# Mutating a nanobody against a bacterial KaiC-like domain-containing protein

The target, a KaiC-like domain-containing protein: MNNINEKLAQMSGGEVIAIDVPADGIMRANVEIIKNLHAQGYVGVYIALSKNYQELAQIFDYAGIDKTKLYIVDGISNVYGSALSKLPNVKYVDSPSAIKTIDGAVKDFLDTIQGDKKFVLLDSATVLLLYNSFEQVVSLCGMLSERAKKDRSVCIIMSLFLGVPNKKMSEGLVAVVDEFVSFS

The starting nanobody, numbered sequentially along its chain: QVQLVESGGGLVQAGGSLRLSCAASGFTVRYAAMHWYRQAPGKEREWVAAIYAGGGNTHYADSVKGRFTISRDNAKNTVYLQMNSLKPEDTAVYYCNVLYLNSLGIVENYWGQGTQVTVSA

Here is the predicted structure of the unmutated complex.
């Protein structure tokens, strides 16, 4: 936490960060990242691939996260046939395999956010590998990174678990991220 | 707990066909990324094909594209590799591999024991 909190405090816009997290700590890390960035005045887009919006909403409420400062791209509810909450801050895509649609939904939400402090949190790049080739995962990560490159008001944070051996993913991500940060 | 059992290997003449099976238990193949890999004697293990979770998108190595087809049968919790137009270069031990997101949100990685495929000239 201290390493990532220091990095988040130093953000000035346009950063692309991958966060290596033990698999059982990913949600706690994401909650702490959101709280930190909200406290700095950021508004976020959360790409939900591990848990659907209904699950996330309960977690966010318990954690005291202000959901009016968060937009959700839910990529998993439709895969499991889950009930969909019809809210203006939530978009549902068909699956984590719809990488162009995910990126489009992210763009739409980023265009909605007023101000110059925006973030995108990808939860998670590791889950994308269940639905996509490594090339497709790197492609989505690259599309998101290009947004931060073209619009310095946007920061990209990608959570992942490198404990699952995937040399190709690690190598591909080096080309698209500015920094890897361990969450401890 | 998680178990992958390959079968269907054997000896076949060049130009022939085989179908490999990977019977899975301890997870549902519909919600997993299932892969076939192969390893020829003295060579590194190489990726062959994948079928991904959800809609079942497929992807193939260039060396097998057009000849091999990966598929799954969700009712039998089994993944198949149909191998047509076999060449001596396809001779290898074929391994089934899974990436699976468990109920705790943890991605797990498992390998089967392998099945031998031998393609004679």
């Amino acid at each position: 936490m201290n390493n990532i909190n220091e990095k988040l405090a130093q953000m000035s816009g346009g950063e692309v960060i991958a966060i290596d997290v033990p698999a059982d700590g990913i949600m706690r890390a994401n909650v702490e990242i959101i709280k930190n960035l909200h406290a700095q005045g950021y508004v976020g887009v959360y790409i939900a691939l591990s848990k659907n919006y209904q699950e996330l909403a309960q977690i966010f409420d318990y954690a005291g996260i202000d959901k009016t400062k968060l937009y959700i791209v839910d990529g998993i509810s439709n895969v499991y046939g889950s009930a969909l909450s019809k809210l203006p801050n939530v978009k549902y895509v068909d699956s984590p395999s719809a990488i162009k649609t995910i990126d489009g939904a992210v763009k739409d939400f980023l265009d909605t956010i007023q101000g110059d402090k925006k973030f995108v949190l990808l939860d998670s790049a590791t889950v994308l590998l269940l639905y996509n080739s490594f090339e497709q995962v790197v492609s989505l990560c690259g599309m998101l990174s290009e947004r931060a490159k073209k619009d310095r008001s946007v920061c990209i944070i990608m959570s992942l678990f490198l404990g699952v051996p995937n040399k190709k993913m690690s190598e591909g991500l080096v080309a698209v991220v500015d920094e890897f940060v361990s969450f401890s | 707990q998680v178990q992958l059992v390959e079968s269907g290997g054997g000896l076949v003449q060049a130009g022939g066909s085989l179908r490999l099976s990977c019977a899975a238990s301890g997870f549902t193949v519909r919600y997993a990324a299932m892969h076939w890999y192969r390893q020829a004697p003295g060579k590194e293990r190489e990726w062959v094909a994948a079928i991904y979770a959800g809609g079942g998108n497929t992807h193939y190595a260039d060396s097998v594209k057009g000849r091999f087809t990966i598929s799954r049968d969700n009712a039998k919790n089994t993944v198949y590799l149909q191998m047509n137009s076999l060449k001596p270069e396809d001779t290898a031990v074929y391994y089934c591999n899974v990436l699976y997101l468990n109920s705790l949100g943890i991605v797990e990685n498992y390998w089967g024991q392998g099945t031998q495929v031998t393609v004679s000239a």

Every structure and every change in binding described here is computed rather than measured.

## Trial 1: Ala33Met/Val107Lys

The binder's Ala33, in CDR1, rests on target Leu130, and its Val107, in CDR3, contacts target Thr126 and Leu130. Against the starting design, the double mutant's predicted binding is much weaker.

No reliable complex emerges. Crowding near Leu130 or burial of the lysine's charge could be responsible. Neither mutation is kept.

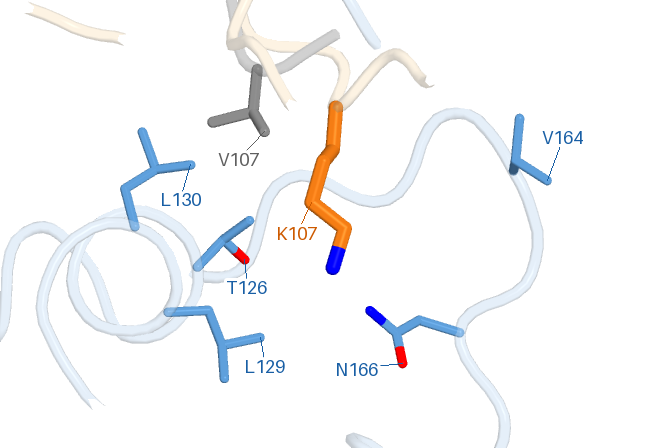
Val107Lys, with the old side chain gray, the new one orange, and target residues including Thr126 and Leu130 blue. Here and below, any dashes link polar atoms that lie close in one sampled model; the description keeps to bonds found in a majority of the models.

## Trial 2: Ile106Trp

Ile106, in CDR3, lies against target Ala23. Applied to this binder, Ile106Trp is predicted to be beneficial for binding.

The tryptophan contacts both Ala23 and Asp24, and its broad ring probably covers more of this target helix. The mutation is carried forward.

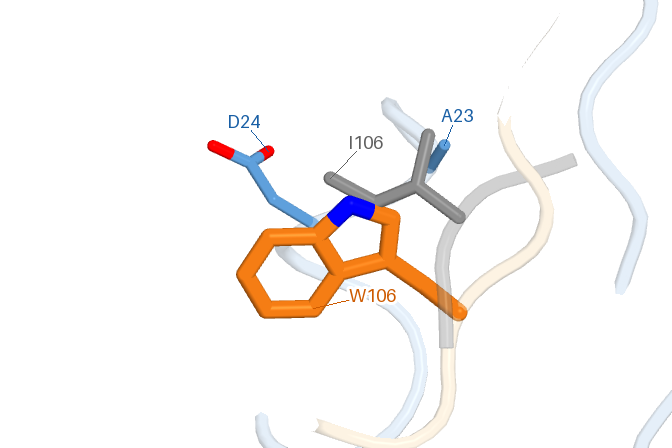
Ile106Trp beside target Ala23 and Asp24.

## Trial 3: Asn102Asp/Trp106Ile

In CDR3, Asn102 has no lasting contact, while Trp106 covers target Ala23 and Asp24. Following Asn102Asp/Trp106Ile, the complex is predicted to be less stable.

Asp102 also finds no partner. Ile106 reaches both target residues in this model, but its smaller surface plausibly undoes the previous gain, and the new charge may contribute. The binder keeps Asn102 and Trp106.

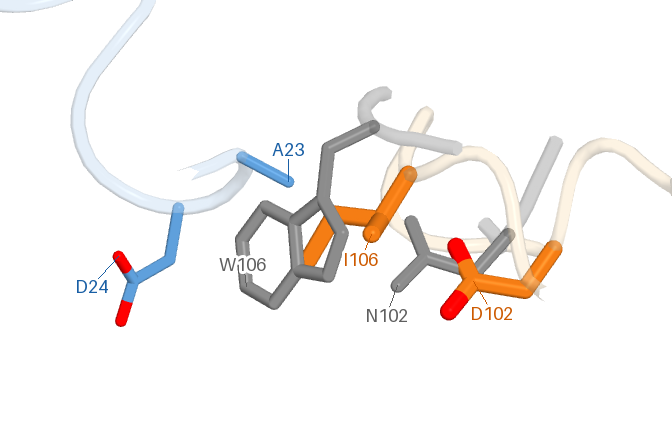
Asn102Asp/Trp106Ile with target Ala23 and Asp24.

## Trial 4: Leu99Phe

Leu99, in CDR3, bridges target Leu130 and Val164. Leu99Phe versus the best design so far gives weaker predicted binding.

Phenylalanine retains only the Val164 contact, and the backbone hydrogen bond from binder Leu104 to target Lys51 disappears. The rigid ring may shift the loop, so that being hydrophobic is not enough. Leu99 stays.

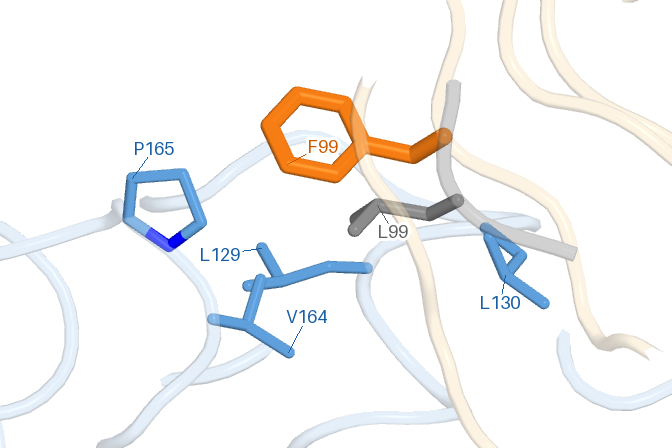
Leu99Phe near target Leu130 and Val164.

## Trial 5: Gly54Trp/Leu99Val

Gly54, in CDR2, grazes target Tyr131, and binder Leu99 contacts target Leu130 and Val164. Together, these mutations are predicted to be highly detrimental to binding.

The variant cannot be placed on the target with confidence. Tryptophan may be too bulky or valine too short, but their effects cannot be separated. Both are dropped.

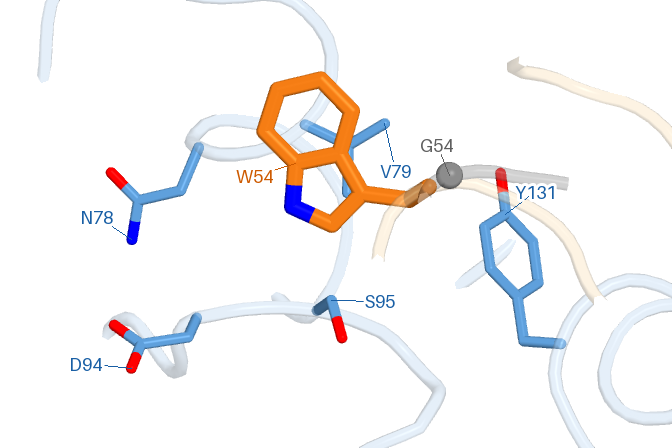
Gly54Trp with target Val79, Ser95 and Tyr131.

## Trial 6: Ala53Pro/Gly54Ile

In CDR2, Ala53 forms a backbone-to-backbone hydrogen bond with target Leu130 and leans on target Tyr131, which Gly54 just brushes. Following the two mutations, the modelled complex is far less stable.

Pro53 contacts Leu130 and Tyr131, and Ile54 reaches target Val79, but the hydrogen bond is gone and binder Tyr52 leaves target Ser133. Proline has no amide hydrogen to donate, which may explain part of the loss. The pair is discarded.

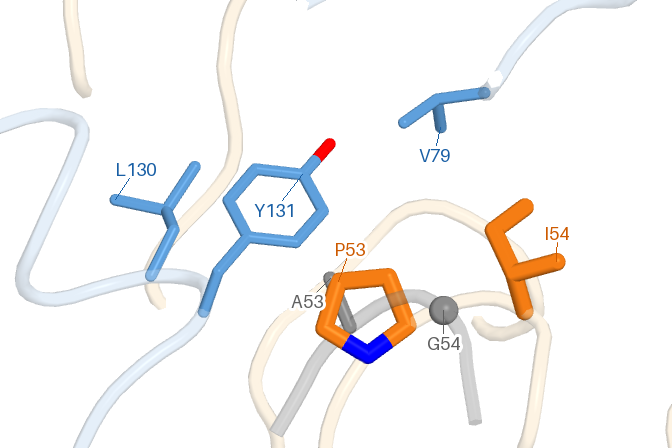
Ala53Pro/Gly54Ile with target Val79, Leu130 and Tyr131.

## Trial 7: Tyr52Phe/Leu99Phe

Tyr52, in CDR2, lies along the target from Leu130 to Ser133, while binder Leu99 touches target Leu130 and Val164. Compared with the best design so far, predicted binding is much weaker.

Phe52 keeps the tyrosine's contacts, but Phe99 only skims Leu130. Binder Ala53 gains packing against Leu130, while binder Leu104 loses its bond to target Lys51 and binder Val107 leaves target Val127. The loss exceeds that of Leu99Phe alone, hinting that the tyrosine hydroxyl matters, though its contacts do not show why. Neither change is kept.

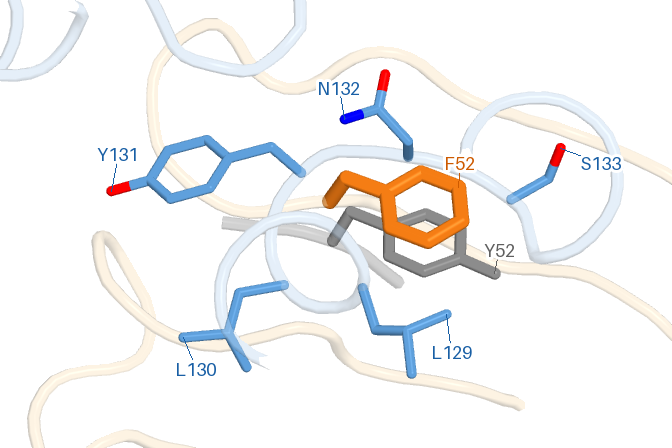
Tyr52Phe alongside target Leu129 through Ser133.

## Trial 8: Tyr31Lys

Tyr31, in CDR1, sits against target Tyr80. Applied to this binder, Tyr31Lys is predicted to be detrimental to binding.

Lysine leaves Tyr80 and only grazes target Leu130. Binder Leu99 loses Leu130, and the bond from binder Leu104 to target Lys51 breaks. A charged side chain is probably a poorer partner for this aromatic surface, and the mutation is set aside.

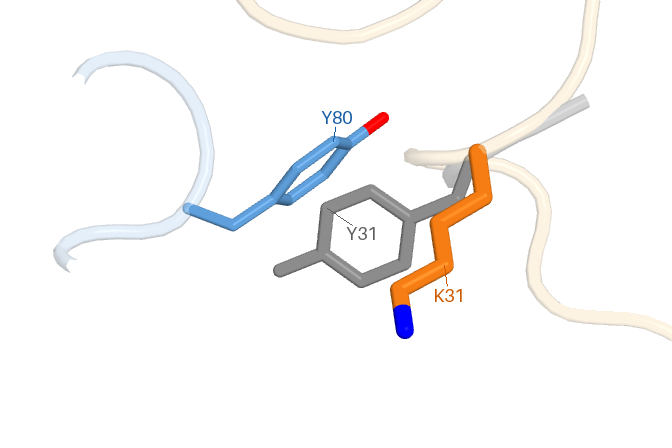
Tyr31Lys with target Tyr80.

## Trial 9: Ala33Leu/Leu99Phe

Binder Ala33 and Leu99 both contact target Leu130, and Leu99 also meets target Val164. Following Ala33Leu/Leu99Phe, the complex is expected to be less stable.

Leu33 still contacts Leu130, but Phe99 scarcely does. In CDR2, Ala53 gains packing there as Tyr52 loses it. Leu99Phe is unfavorable alone and could account for this result, leaving the effect of Leu33 uncertain. Both are dropped.

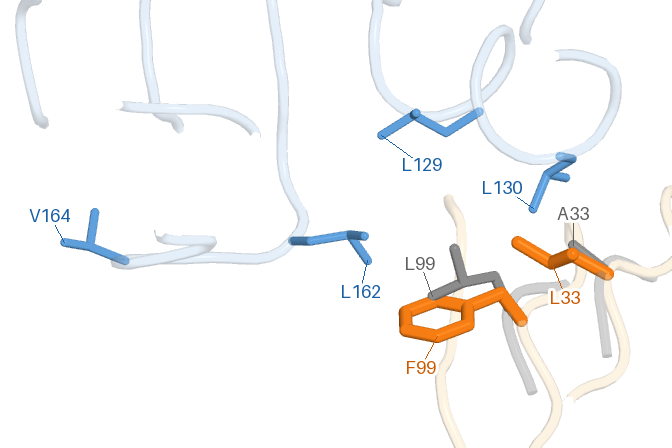
Ala33Leu/Leu99Phe near target Leu130 and Val164.

## Trial 10: Tyr31Leu/Gly54Asp

Binder Tyr31 rests on target Tyr80, and binder Gly54 makes only glancing contact with target Tyr131. Relative to the best design so far, this pair gives stronger predicted binding.

Leu31 preserves the Tyr80 contact, and Asp54 settles against target Val79 and Tyr131. Binder Arg30 gains a hydrogen bond to the backbone of Val79, and binder Ala53 packs against target Leu130. Leucine apparently supplies enough nonpolar surface while aspartate fills space that glycine leaves empty, though neither can be credited alone. Both are carried forward.

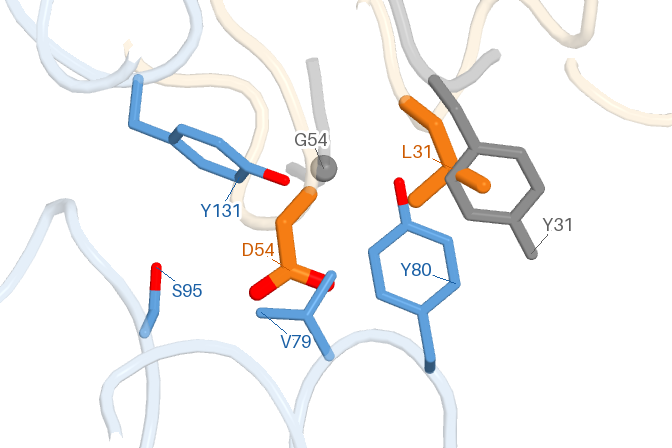
Tyr31Leu/Gly54Asp with target Val79, Tyr80 and Tyr131.

## Trial 11: Tyr52Arg

Binder Tyr52 spans target Leu130, Tyr131, Asn132 and Ser133, where a helix gives way to a loop. In this binder, Tyr52Arg is predicted to be detrimental to binding.

Arginine forms hydrogen bonds to the backbone of target Leu129 and Asn132 and keeps the packing contacts except Ser133. The new bonds may not repay the cost of losing the ring and partly burying a charge. Tyr52 stays.

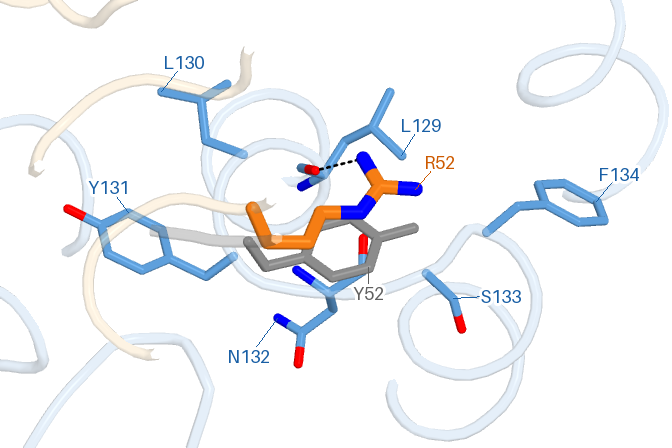
Tyr52Arg alongside target Leu129 through Phe134.

## Trial 12: Leu31Asp/Val107Met

Binder Leu31 contacts target Tyr80, and binder Val107 nestles against target Thr126, Val127 and Leu130. After both mutations, the computed complex is far less stable.

Asp31 has no persistent contact, and Met107 trades Val127 for target Phe161. Binder Arg30 and Asp54 lose their hold on target Val79, and binder Ala53 loses its packing against Leu130. As with lysine, a charge at position 31 seems to release Tyr80, although the longer methionine may also disturb the fit. The pair is discarded.

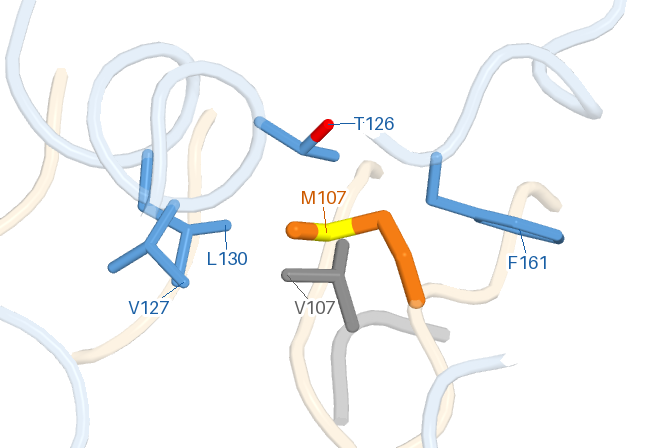
Val107Met with target Thr126, Val127, Leu130 and Phe161.

## Trial 13: Asn57Tyr/Tyr100Leu

Asn57, in CDR2, lightly touches target Ser97, and Tyr100, in CDR3, skims target Leu130. Applied together, the mutations are predicted to be highly detrimental to binding.

No dependable binding arrangement is found, and the faint original contacts do not explain so large a loss. Neither mutation is kept.

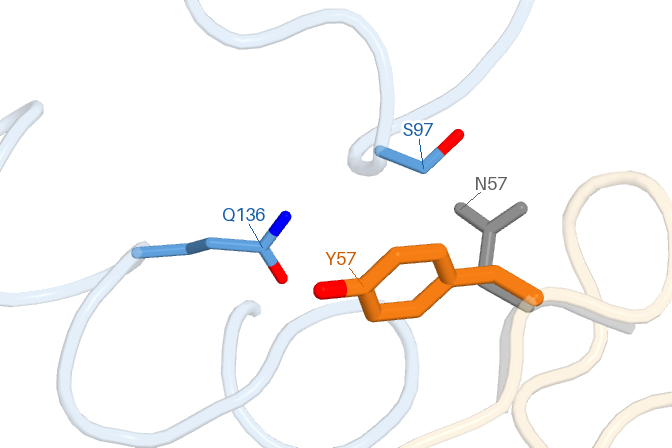
Asn57Tyr laid onto the earlier design's pose, with target Ser97 and Gln136.

## Trial 14: Ala53Trp

Binder Ala53 fits against target Leu130 and Tyr131 and hydrogen-bonds to the Leu130 backbone. Following Ala53Trp, the complex is predicted to be much less stable.

Tryptophan contacts target Val79 and Tyr131, but the backbone bond is lost, as are binder Arg30's bond to Val79 and binder Asp54's contacts. New bonds from binder Tyr52 and Asn57 to the target backbone, at Asn132 and Tyr131 respectively, do not compensate. The large ring probably displaces its neighbors, and Ala53 stays.

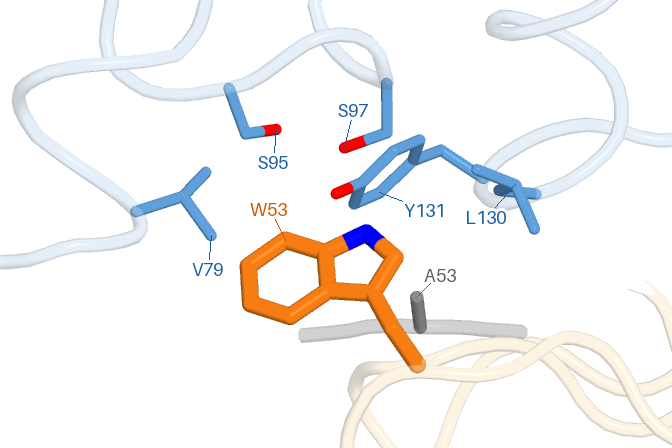
Ala53Trp with target Val79, Leu130 and Tyr131.

## Trial 15: Tyr100Gln

Binder Tyr100 makes only marginal contact with target Leu130. Tyr100Gln versus the best design so far gives much weaker predicted binding.

Glutamine touches Leu130 just as lightly, but binder Tyr52 and Ala53 both lose their packing against it. The tyrosine may support the shape of the binding loops, which would also fit the result of Asn57Tyr/Tyr100Leu. Tyr100 is retained.

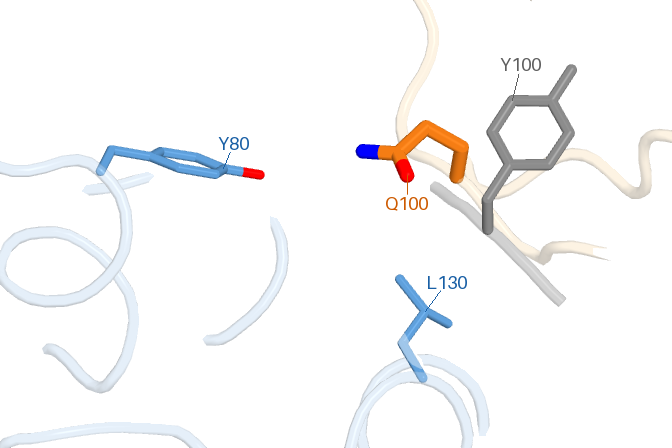
Tyr100Gln with target Tyr80 and Leu130.

## Trial 16: Gly55Asp/Asn109Glu

Gly55, in CDR2, has no consistent contact, and Asn109, in CDR3, brushes target Val164. Applied to this binder, Gly55Asp/Asn109Glu is predicted to be beneficial for binding.

Asp55 grazes target Ser97, and Glu109 lightly touches target Val164 and Pro165. These contacts hardly explain the gain. Charges at the rim can stay hydrated and might improve longer-range electrostatics, but neither mutation is tested alone. Both are kept.

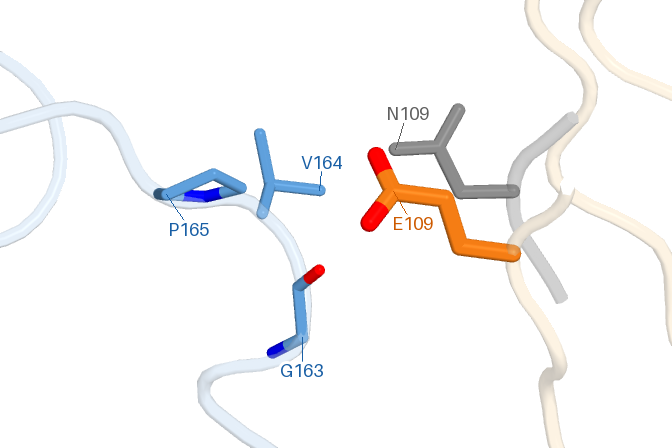
Asn109Glu beside target Gly163, Val164 and Pro165.

## The resulting design

The best design overall carries Tyr31Leu/Gly54Asp/Gly55Asp/Ile106Trp/Asn109Glu. It is predicted to bind far better than the starting nanobody, and its interface is modelled with confidence.

Its sequence is: QVQLVESGGGLVQAGGSLRLSCAASGFTVRLAAMHWYRQAPGKEREWVAAIYADDGNTHYADSVKGRFTISRDNAKNTVYLQMNSLKPEDTAVYYCNVLYLNSLGWVEEYWGQGTQVTVSA

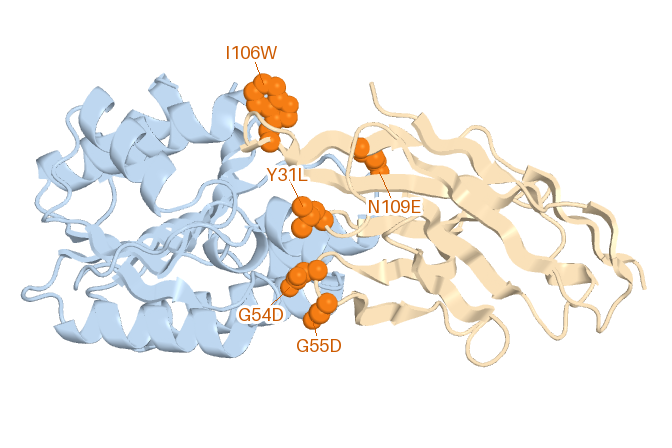
The whole final complex, with the target pale blue, the binder pale orange and side chains that differ from the start as orange spheres.

## What this target wants from a binder

The predictions favor a close, largely nonpolar fit around target Leu130, supplied by binder Ala33, Tyr52, Ala53, Leu99 and Val107. They prefer tyrosine at 52, a small residue that preserves the backbone hydrogen bond at 53, and leucine at 99 to bridge to target Val164. Alanine at 33 and valine at 107 remain the safer choices, though their replacements are tested only in pairs. Binder Tyr100 is worth keeping despite its slight contact.

Around this center, the models favor an uncharged, hydrophobic side chain at binder position 31 against target Tyr80, and tryptophan at 106 over target Ala23 and Asp24. Binder His59, Leu101 and Leu104 add contacts with target Ser133, Ser50 and Lys51, respectively. Aspartate at binder position 54, against target Val79 and Tyr131, and acidic residues at rim positions 55 and 109 are favored as parts of paired mutations.

On the binder, the predictions argue against charge at 31, arginine at 52, bulk at 53, phenylalanine at 99 and loss of the tyrosine at 100. With less certainty, they also disfavor proline at 53 and large hydrophobic residues at 54.